# Shaping a minibinder against a helix-turn-helix regulator

A protein surface that mixes charged and hydrophobic side chains poses a double problem. A binder must cover the nonpolar patches while supplying partners for the polar groups it draws out of water. The target here, a helix-turn-helix transcriptional regulator from Gammaproteobacteria, has such a surface, with arginines and lysines lying among leucines, valines, serines and glutamates.

Target sequence: MVTAFGKFLRKLRVEQELVLREMAESLGISSAQLSAMELGKRTIQPTLAKKIVDIYGVASVEEVEQLIDVSQPAIKTDLTSGNDKQRETMIMFARAFDELSDEQLKSVQEIIMN

Starting minibinder, 86 residues: SSAAEAAELRSEMRSMDLAGDAFLVFVDENGVPPDLVRAVARKYARDFRAALRRAEELGDPSVAGDAEDLRNVLPSVEALLDELDA

A model of the two together, with the target as the first chain:
């Protein structure tokens, strides 16, 4: 499945009339690396955000960094600063992660955003 | 000639790459009837595979980059077909 970062880059390539290899060359990576990043199969270096904005003049570094963040294949969370309830809740969420429905995910997002 | 054939194939594969990306963006951003999406995606998958076979048969290193790009786009087209058939 193409990630949010991948959808952004594919749309940018369409707008600029670029093929995958041409974008990868400009970013200093291989076509295979870029494709894997777009598909969520490879860690995306956050420094690519500035490169993309500098080269193509679209969006902001912060916007592209957010797309990168939600498109990473994994996240790590430091639990040492939390209390016991916070740690327990995070572990429960991580264990249930891929079983949550879209409706459940939306409910969680609404709670967190408010 | 072989050089002319390679140049034509590169041009065709570049056009396929661009058209495939445009199709995938359009489907992602718009409500397209599933039967139409399936028909167009099947056409792209067939055309990409035919171009890749021609690249292998030609064996000219000048088309290798464009062929690699099509190999990296084709899974997205195939995944779309799998989702529609699920």
């Amino acid at each position: 499945m193409v990630t949010a970062f991948g959808k952004f880059l594919r749309k940018l390539r369409v707008e600029q009339e670029l093929v995958l290899r041409e974008m990868a060359e400009s970013l200093g990576i291989s076509s295979a690396q870029l494709s894997a990043m777009e598909l969520g199969k490879r860690t995306i270096q956050p420094t690519l955000a500035k490169k993309i904005v500098d080269i193509y003049g679209v969006a902001s570094v912060e916007e592209v960094e957010q797309l990168i963040d939600v498109s990473q294949p994994a996240i790590k969370t430091d639990l040492t600063s939390g209390n016991d309830k916070q740690r327990e809740t995070m572990i429960m969420f991580a264990r249930a992660f891929d079983e949550l429905s879209d409706e459940q995910l939306k409910s969680v997002q609404e709670i967190i955003m408010n | 000639s072989s050089a002319a054939e390679a140049a034509e194939l590169r041009s065709e594969m570049r056009s396929m790459d661009l058209a495939g990306d445009a199709f995938l963006v359009f489907v992602d951003e718009n409500g397209v009837p599933p039967d139409l999406v399936r028909a167009v995606a099947r056409k792209y998958a067939r055309d990409f595979r035919a171009a890749l076979r021609r690249a292998e048969e030609l064996g000219d290193p000048s088309v290798a980059g464009d062929a690699e790009d099509l190999r990296n786009v084709l899974p997205s087209v195939e995944a779309l077909l799998d989702e529609l058939d699920a």

Every structure and outcome below reflects how a computational model sees the interface, and none is a laboratory measurement.

The binder meets the target with helices 1 and 3. Each mutant is built from, and compared with, the best design so far, called the template.

## 1. E56R

Binder Glu56 sits on helix 2 and has no lasting contact with the target. When E56R reverses its charge, predicted affinity is essentially unchanged. Arg56 makes no lasting contact either, which probably explains the indifference. The starting design remains the template.

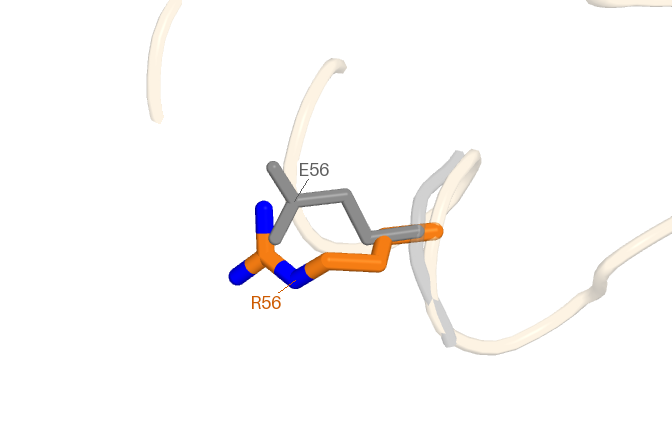
E56R, with no target residue near enough to draw; close-ups show the old side chain in gray, the new one in orange and target residues in blue. Each close-up shows one of several predicted models, with close polar atoms joined by dashes; only those that persist from model to model count as bonds in the text.

## 2. D21N and V25K

On helix 1, binder Asp21 forms salt bridges with target Arg10 and Arg13, while binder Val25 rests against target Arg10 and Lys11. With D21N and V25K, predicted affinity is lower, and the template stands.

The mutant cannot be placed reliably on the target. Removing a negative charge and adding a positive one plausibly suits this basic patch poorly, although the two effects cannot be separated.

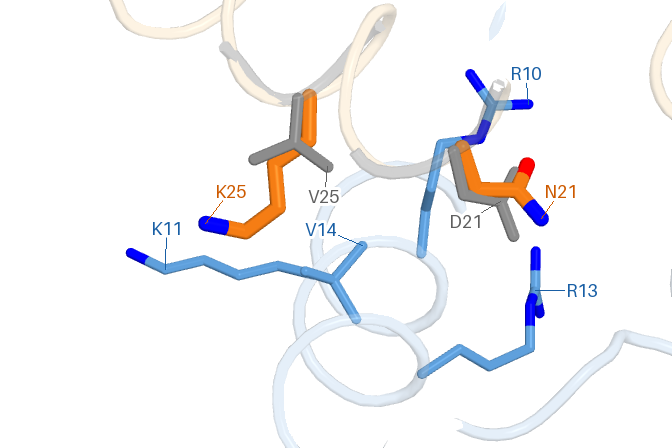
D21N and V25K, overlaid on the template's pose, with target Arg10, Lys11, Arg13 and Val14.

## 3. N72H

Binder Asn72, on helix 3, lies against target Leu20 and Ser35. On its mutation to histidine, predicted affinity rises sharply.

His72 keeps those neighbors, reaches target Glu38 and Leu39, and hydrogen bonds to target Ser35 and Glu38. Nearby, binder Asp69 gains contact with target Val19 but loses its hydrogen bond to target Ser31. The imidazole ring likely fits because it offers both a flat face for the leucines and nitrogens for the polar groups. N72H enters the template.

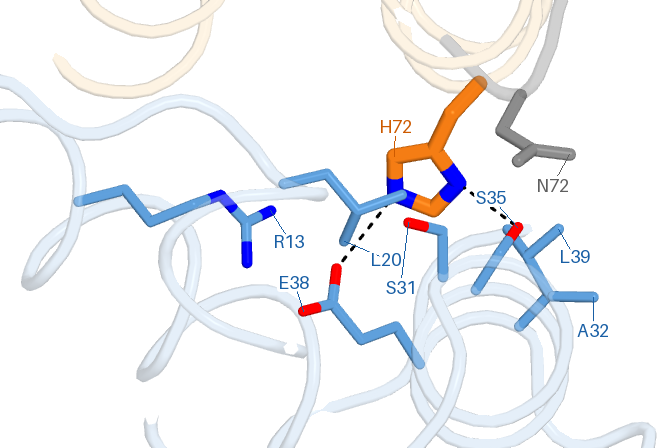
N72H among target residues including Leu20, Ser35, Glu38 and Leu39.

## 4. V25Q and E29W

Binder Val25 touches target Arg10 and Lys11, and binder Glu29, a turn farther along helix 1, forms a salt bridge with that lysine. V25Q and E29W together make predicted affinity fall steeply, and both are discarded.

No dependable binding geometry emerges. Glutamine puts a polar amide where valine offered hydrocarbon, and tryptophan replaces a complementary charge with bulk. Either could be responsible.

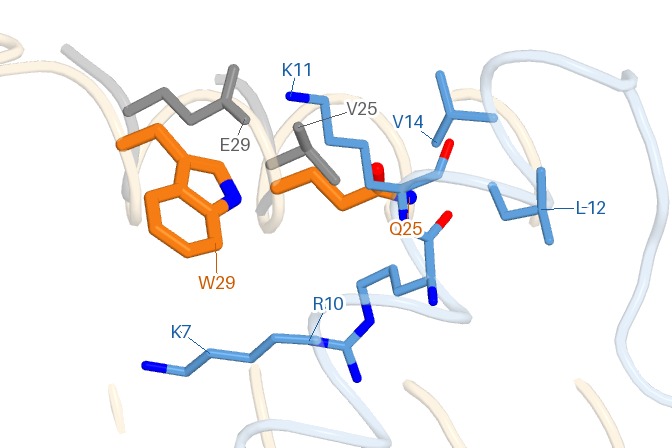
V25Q and E29W, overlaid on the template's pose, near target Lys7, Arg10, Lys11 and Val14.

## 5. R14F and D69F

Binder Arg14, on helix 1, pairs with target Glu22, touches target Val19 and hydrogen bonds to the backbone of target Glu17. Binder Asp69, on helix 3, contacts target Val19 and Arg21 and hydrogen bonds to the latter's backbone. With phenylalanine at both positions, predicted affinity is much lower, so the template is kept.

The modelled complex is too uncertain to interpret. Phenylalanine can make none of these hydrogen bonds or salt bridges, which suggests a cost at one or both sites.

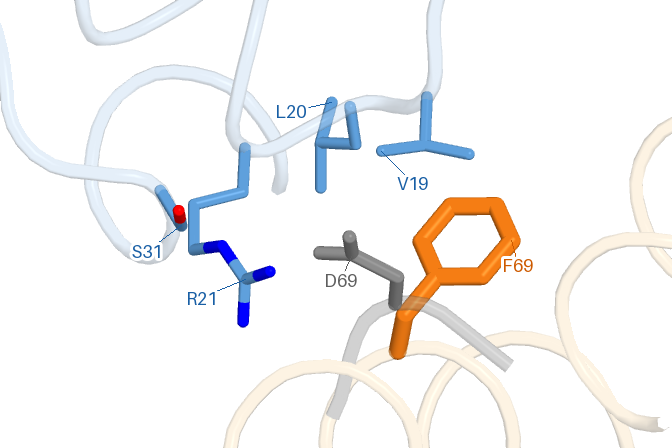
D69F, overlaid on the template's pose, with target Val19, Leu20, Arg21 and Ser31.

## 6. D21A and A22L

D21A shortens the binder aspartate that pairs with target Arg10 and Arg13, and A22L enlarges the adjacent alanine, which touches target Val14. Predicted affinity falls a long way, and neither mutation is retained.

The binder no longer has a well-defined placement. The arginines lose their counter-charge, and leucine may crowd a space suited to a methyl group, but the share of each is unknown.

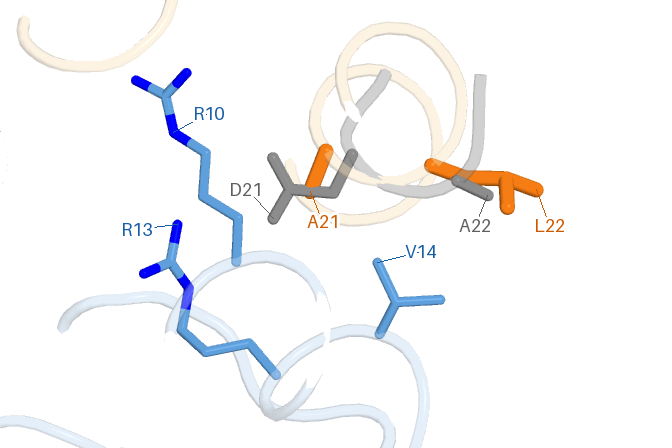
D21A and A22L with target Arg10, Arg13 and Val14.

## 7. G31D and A79D

Neither binder Gly31, in a loop, nor binder Ala79, on helix 3, contacts the target consistently. When both become aspartate, predicted affinity is higher.

Asp31 still has no stable contact, Asp79 grazes target Met1, and the backbone of binder Gly65 regains a hydrogen bond to target Arg21 seen in the starting design. These small changes do not clearly explain the gain, though extra negative charge may complement the basic site. Both mutations are carried forward.

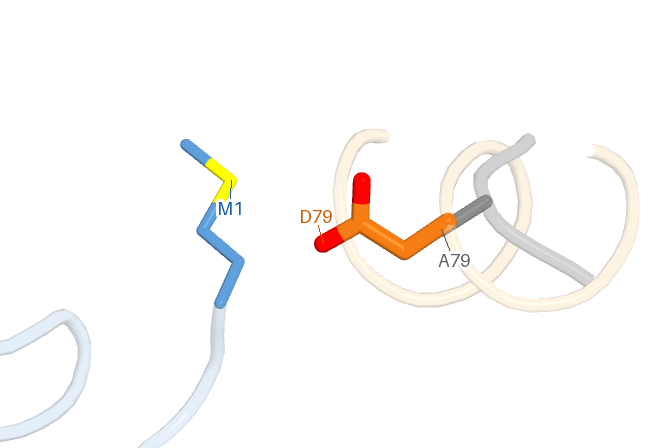
A79D beside target Met1.

## 8. D21W and V25D

D21W places an indole at the binder position that bridges target Arg10 and Arg13. V25D places a carboxylate where valine meets target Arg10 and Lys11. Predicted affinity is far lower, and the template is unchanged.

No trustworthy pose is available to inspect. An acid one turn away apparently cannot stand in for binder Asp21, at least with tryptophan in its place.

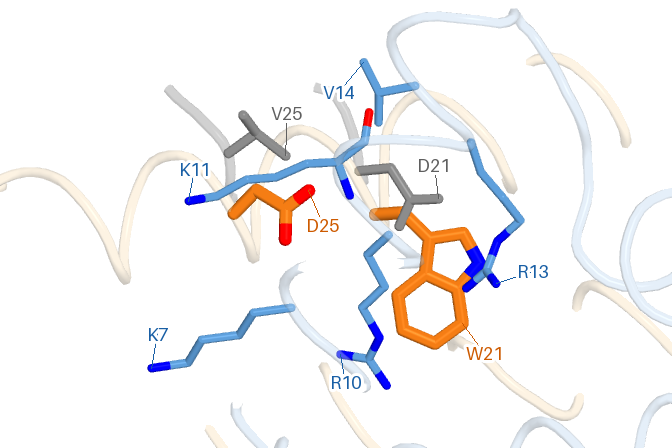
D21W and V25D with target Lys7, Arg10, Lys11, Arg13 and Val14.

## 9. P75S

Binder Pro75 lies within helix 3, without a persistent target contact. Predicted affinity rises when serine replaces it.

Ser75 only brushes target Leu39, while binder Asp69 picks up contact with target Leu20. The benefit may be indirect: proline lacks the amide hydrogen needed for helical hydrogen bonding, so replacing it could let the helix sit better. P75S joins the template.

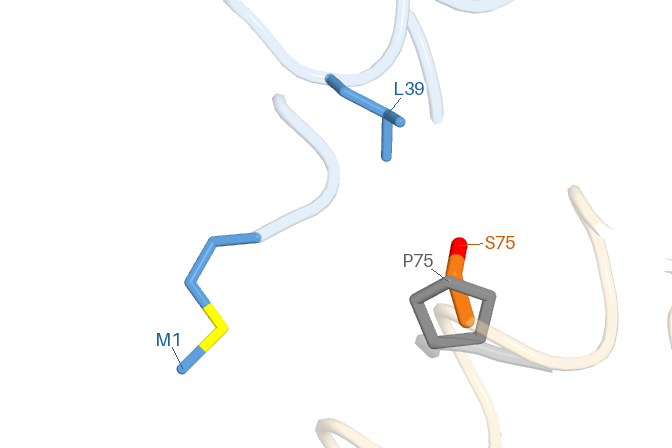
P75S with target Met1 and Leu39.

## 10. D66W and E68S

On helix 3, binder Asp66 forms a salt bridge with target Arg21, whereas binder Glu68 has no regular target partner. The mutant carrying D66W and E68S has higher predicted affinity.

Trp66 lies against target Val19 and Arg21, and Ser68 remains unengaged. Binder Asp69 recovers its hydrogen bond to target Ser31 and loses the one to the backbone of target Arg21. An indole covering valine and arginine may outweigh an exposed salt bridge, although E68S could also contribute. Both pass into the template.

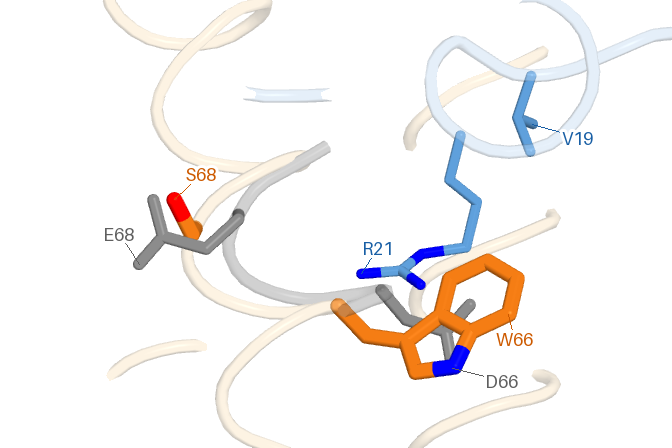
D66W and E68S with target Val19 and Arg21.

## 11. D69K and H72I

Binder Asp69 now touches target Leu20, pairs with target Arg21 and hydrogen bonds to target Ser31. Binder His72 hydrogen bonds to target Ser35 and Glu38. Under D69K and H72I, predicted affinity falls markedly, and the pair is dropped.

The prediction gives no reliable arrangement. Lysine probably repels the arginine, and isoleucine's side chain cannot reproduce histidine's hydrogen bonds.

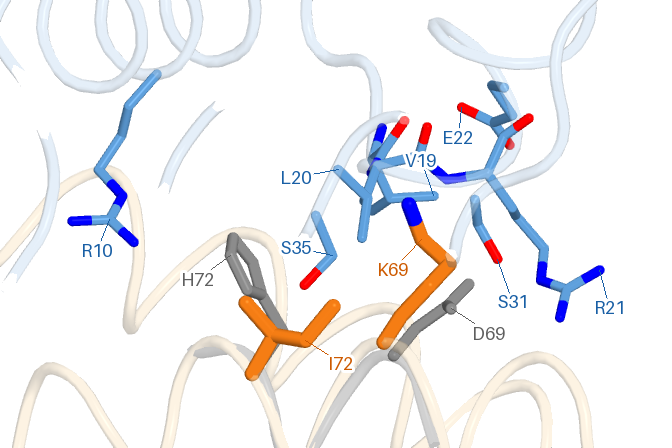
D69K and H72I, overlaid on the template's pose, near target Leu20, Arg21, Ser31 and Ser35.

## 12. V25D

Binder Val25 currently nestles against target Arg10, Lys11 and Val14. With V25D alone, predicted affinity is lower, so valine stays.

Asp25 still touches target Lys11 and Val14 but loses Arg10, and binder Glu29 stops packing against the lysine. This position seems to face the hydrocarbon stems of the basic side chains. Positive neighbors do not automatically call for an acid.

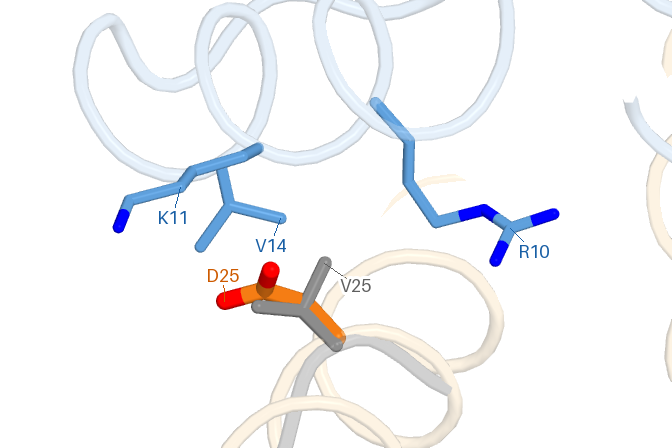
V25D with target Arg10, Lys11 and Val14.

## 13. E29M and D79E

Binder Glu29 lies along target Lys11 and pairs with its charge, while binder Asp79 now hydrogen bonds to the backbone of target Met1. After E29M and D79E, predicted affinity holds about level, and the template is retained.

Met29 touches the lysine without a salt bridge. Glu79 preserves the hydrogen bond and adds packing against the methionine. Either the salt bridge matters little or the two mutations offset each other.

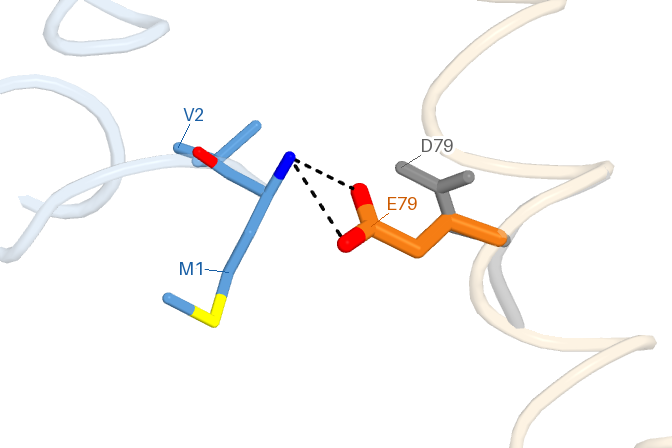
D79E with target Met1 and Val2.

## 14. L24Y and D69Y

Binder Leu24, on helix 1, leans on target Arg10, and binder Asp69 engages target Leu20, Arg21 and Ser31. Tyrosine at both positions gives much lower predicted affinity, and the mutant is set aside.

Its position on the target is uncertain. Like the phenylalanine and lysine mutants, it suggests that binder position 69 prefers a small acid, but each carries a second mutation.

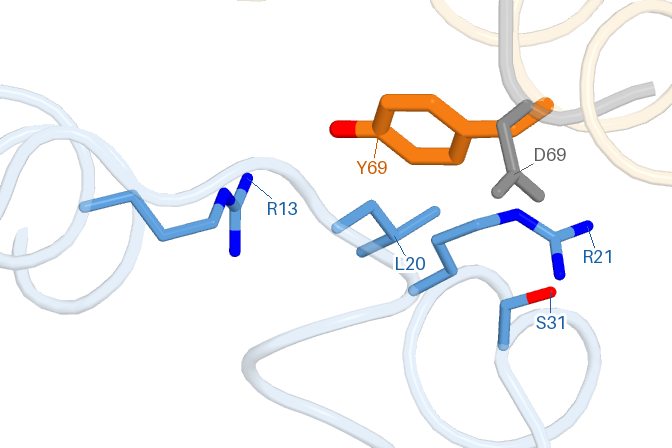
D69Y, overlaid on the template's pose, with target Arg13, Leu20, Arg21 and Ser31.

## 15. L24Q

L24Q swaps the binder leucine resting on target Arg10 for a polar amide. Predicted affinity falls, and leucine is kept.

Gln24 still touches the arginine and even hydrogen bonds to it. However, binder Leu18 loses contact with target Leu18 and Val19, and binder Asp69 with target Leu20. The new bond appears not to repay the packing lost elsewhere.

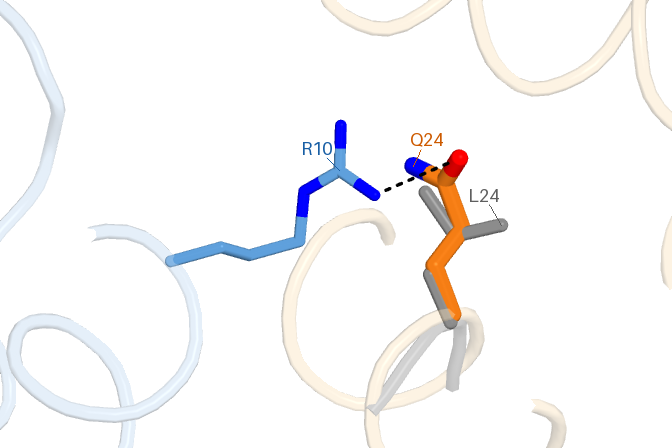
L24Q beside target Arg10.

## 16. G65Q and W66D

On helix 3, binder Gly65 hydrogen bonds through its backbone to target Arg21, and binder Trp66 covers target Val19 and Arg21. With G65Q and the reversion W66D, predicted affinity is far lower. Neither is adopted.

Gln65 touches target Arg21 and bonds to target Ser31, but glycine's backbone bond is gone. Asp66 restores its salt bridge to the arginine, and binder Asp69 bonds to that residue's backbone. These polar contacts seemingly cannot replace the indole, the close approach that glycine allows, or both.

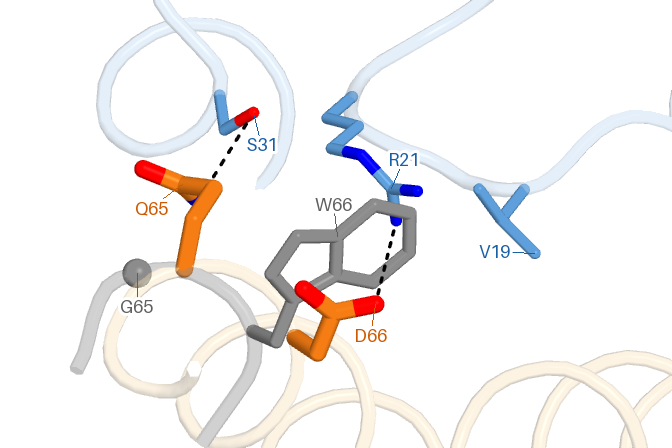
G65Q and W66D with target Val19, Arg21 and Ser31.

## What this target wants from a binder

The best design is mutant 10, which carries G31D, D66W, E68S, N72H, P75S and A79D. Its predicted affinity is far higher than that of the starting design, and its interface is modelled with confidence.

Final sequence: SSAAEAAELRSEMRSMDLAGDAFLVFVDENDVPPDLVRAVARKYARDFRAALRRAEELGDPSVAGWASDLRHVLSSVEDLLDELDA

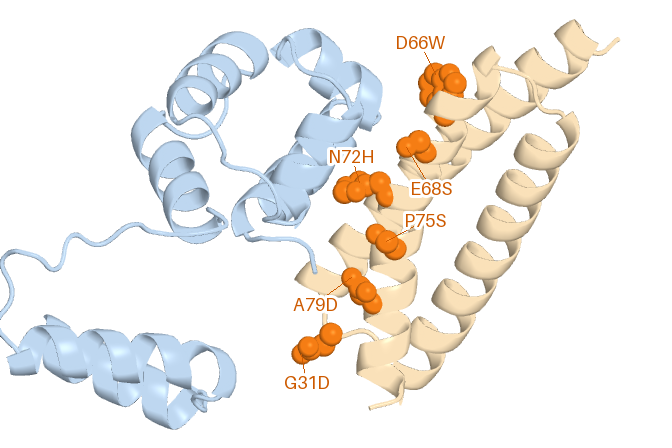
The final complex, with the target in pale blue, the binder in pale orange and the side chains that differ from the start as orange spheres.

On binder helix 1, the predictions favor an acid at position 21 for target Arg10 and Arg13, with nonpolar Leu24 and Val25 against the stems of the basic residues. Binder Arg14, Leu18 and Ala22 extend this face, while the charge at position 29 appears negotiable.

On binder helix 3, they most clearly favor histidine at 72, which combines packing with hydrogen bonds to target Ser35 and Glu38. They also prefer serine to proline at 75. Around target Arg21, they favor binder Gly65, Trp66 and Asp69, although these preferences, like that for Asp21, rest on paired mutations.

The predictions argue against polar replacements at binder positions 24 and 25, and against trading the acids at 21 and 69 for neutral, bulky or positive side chains.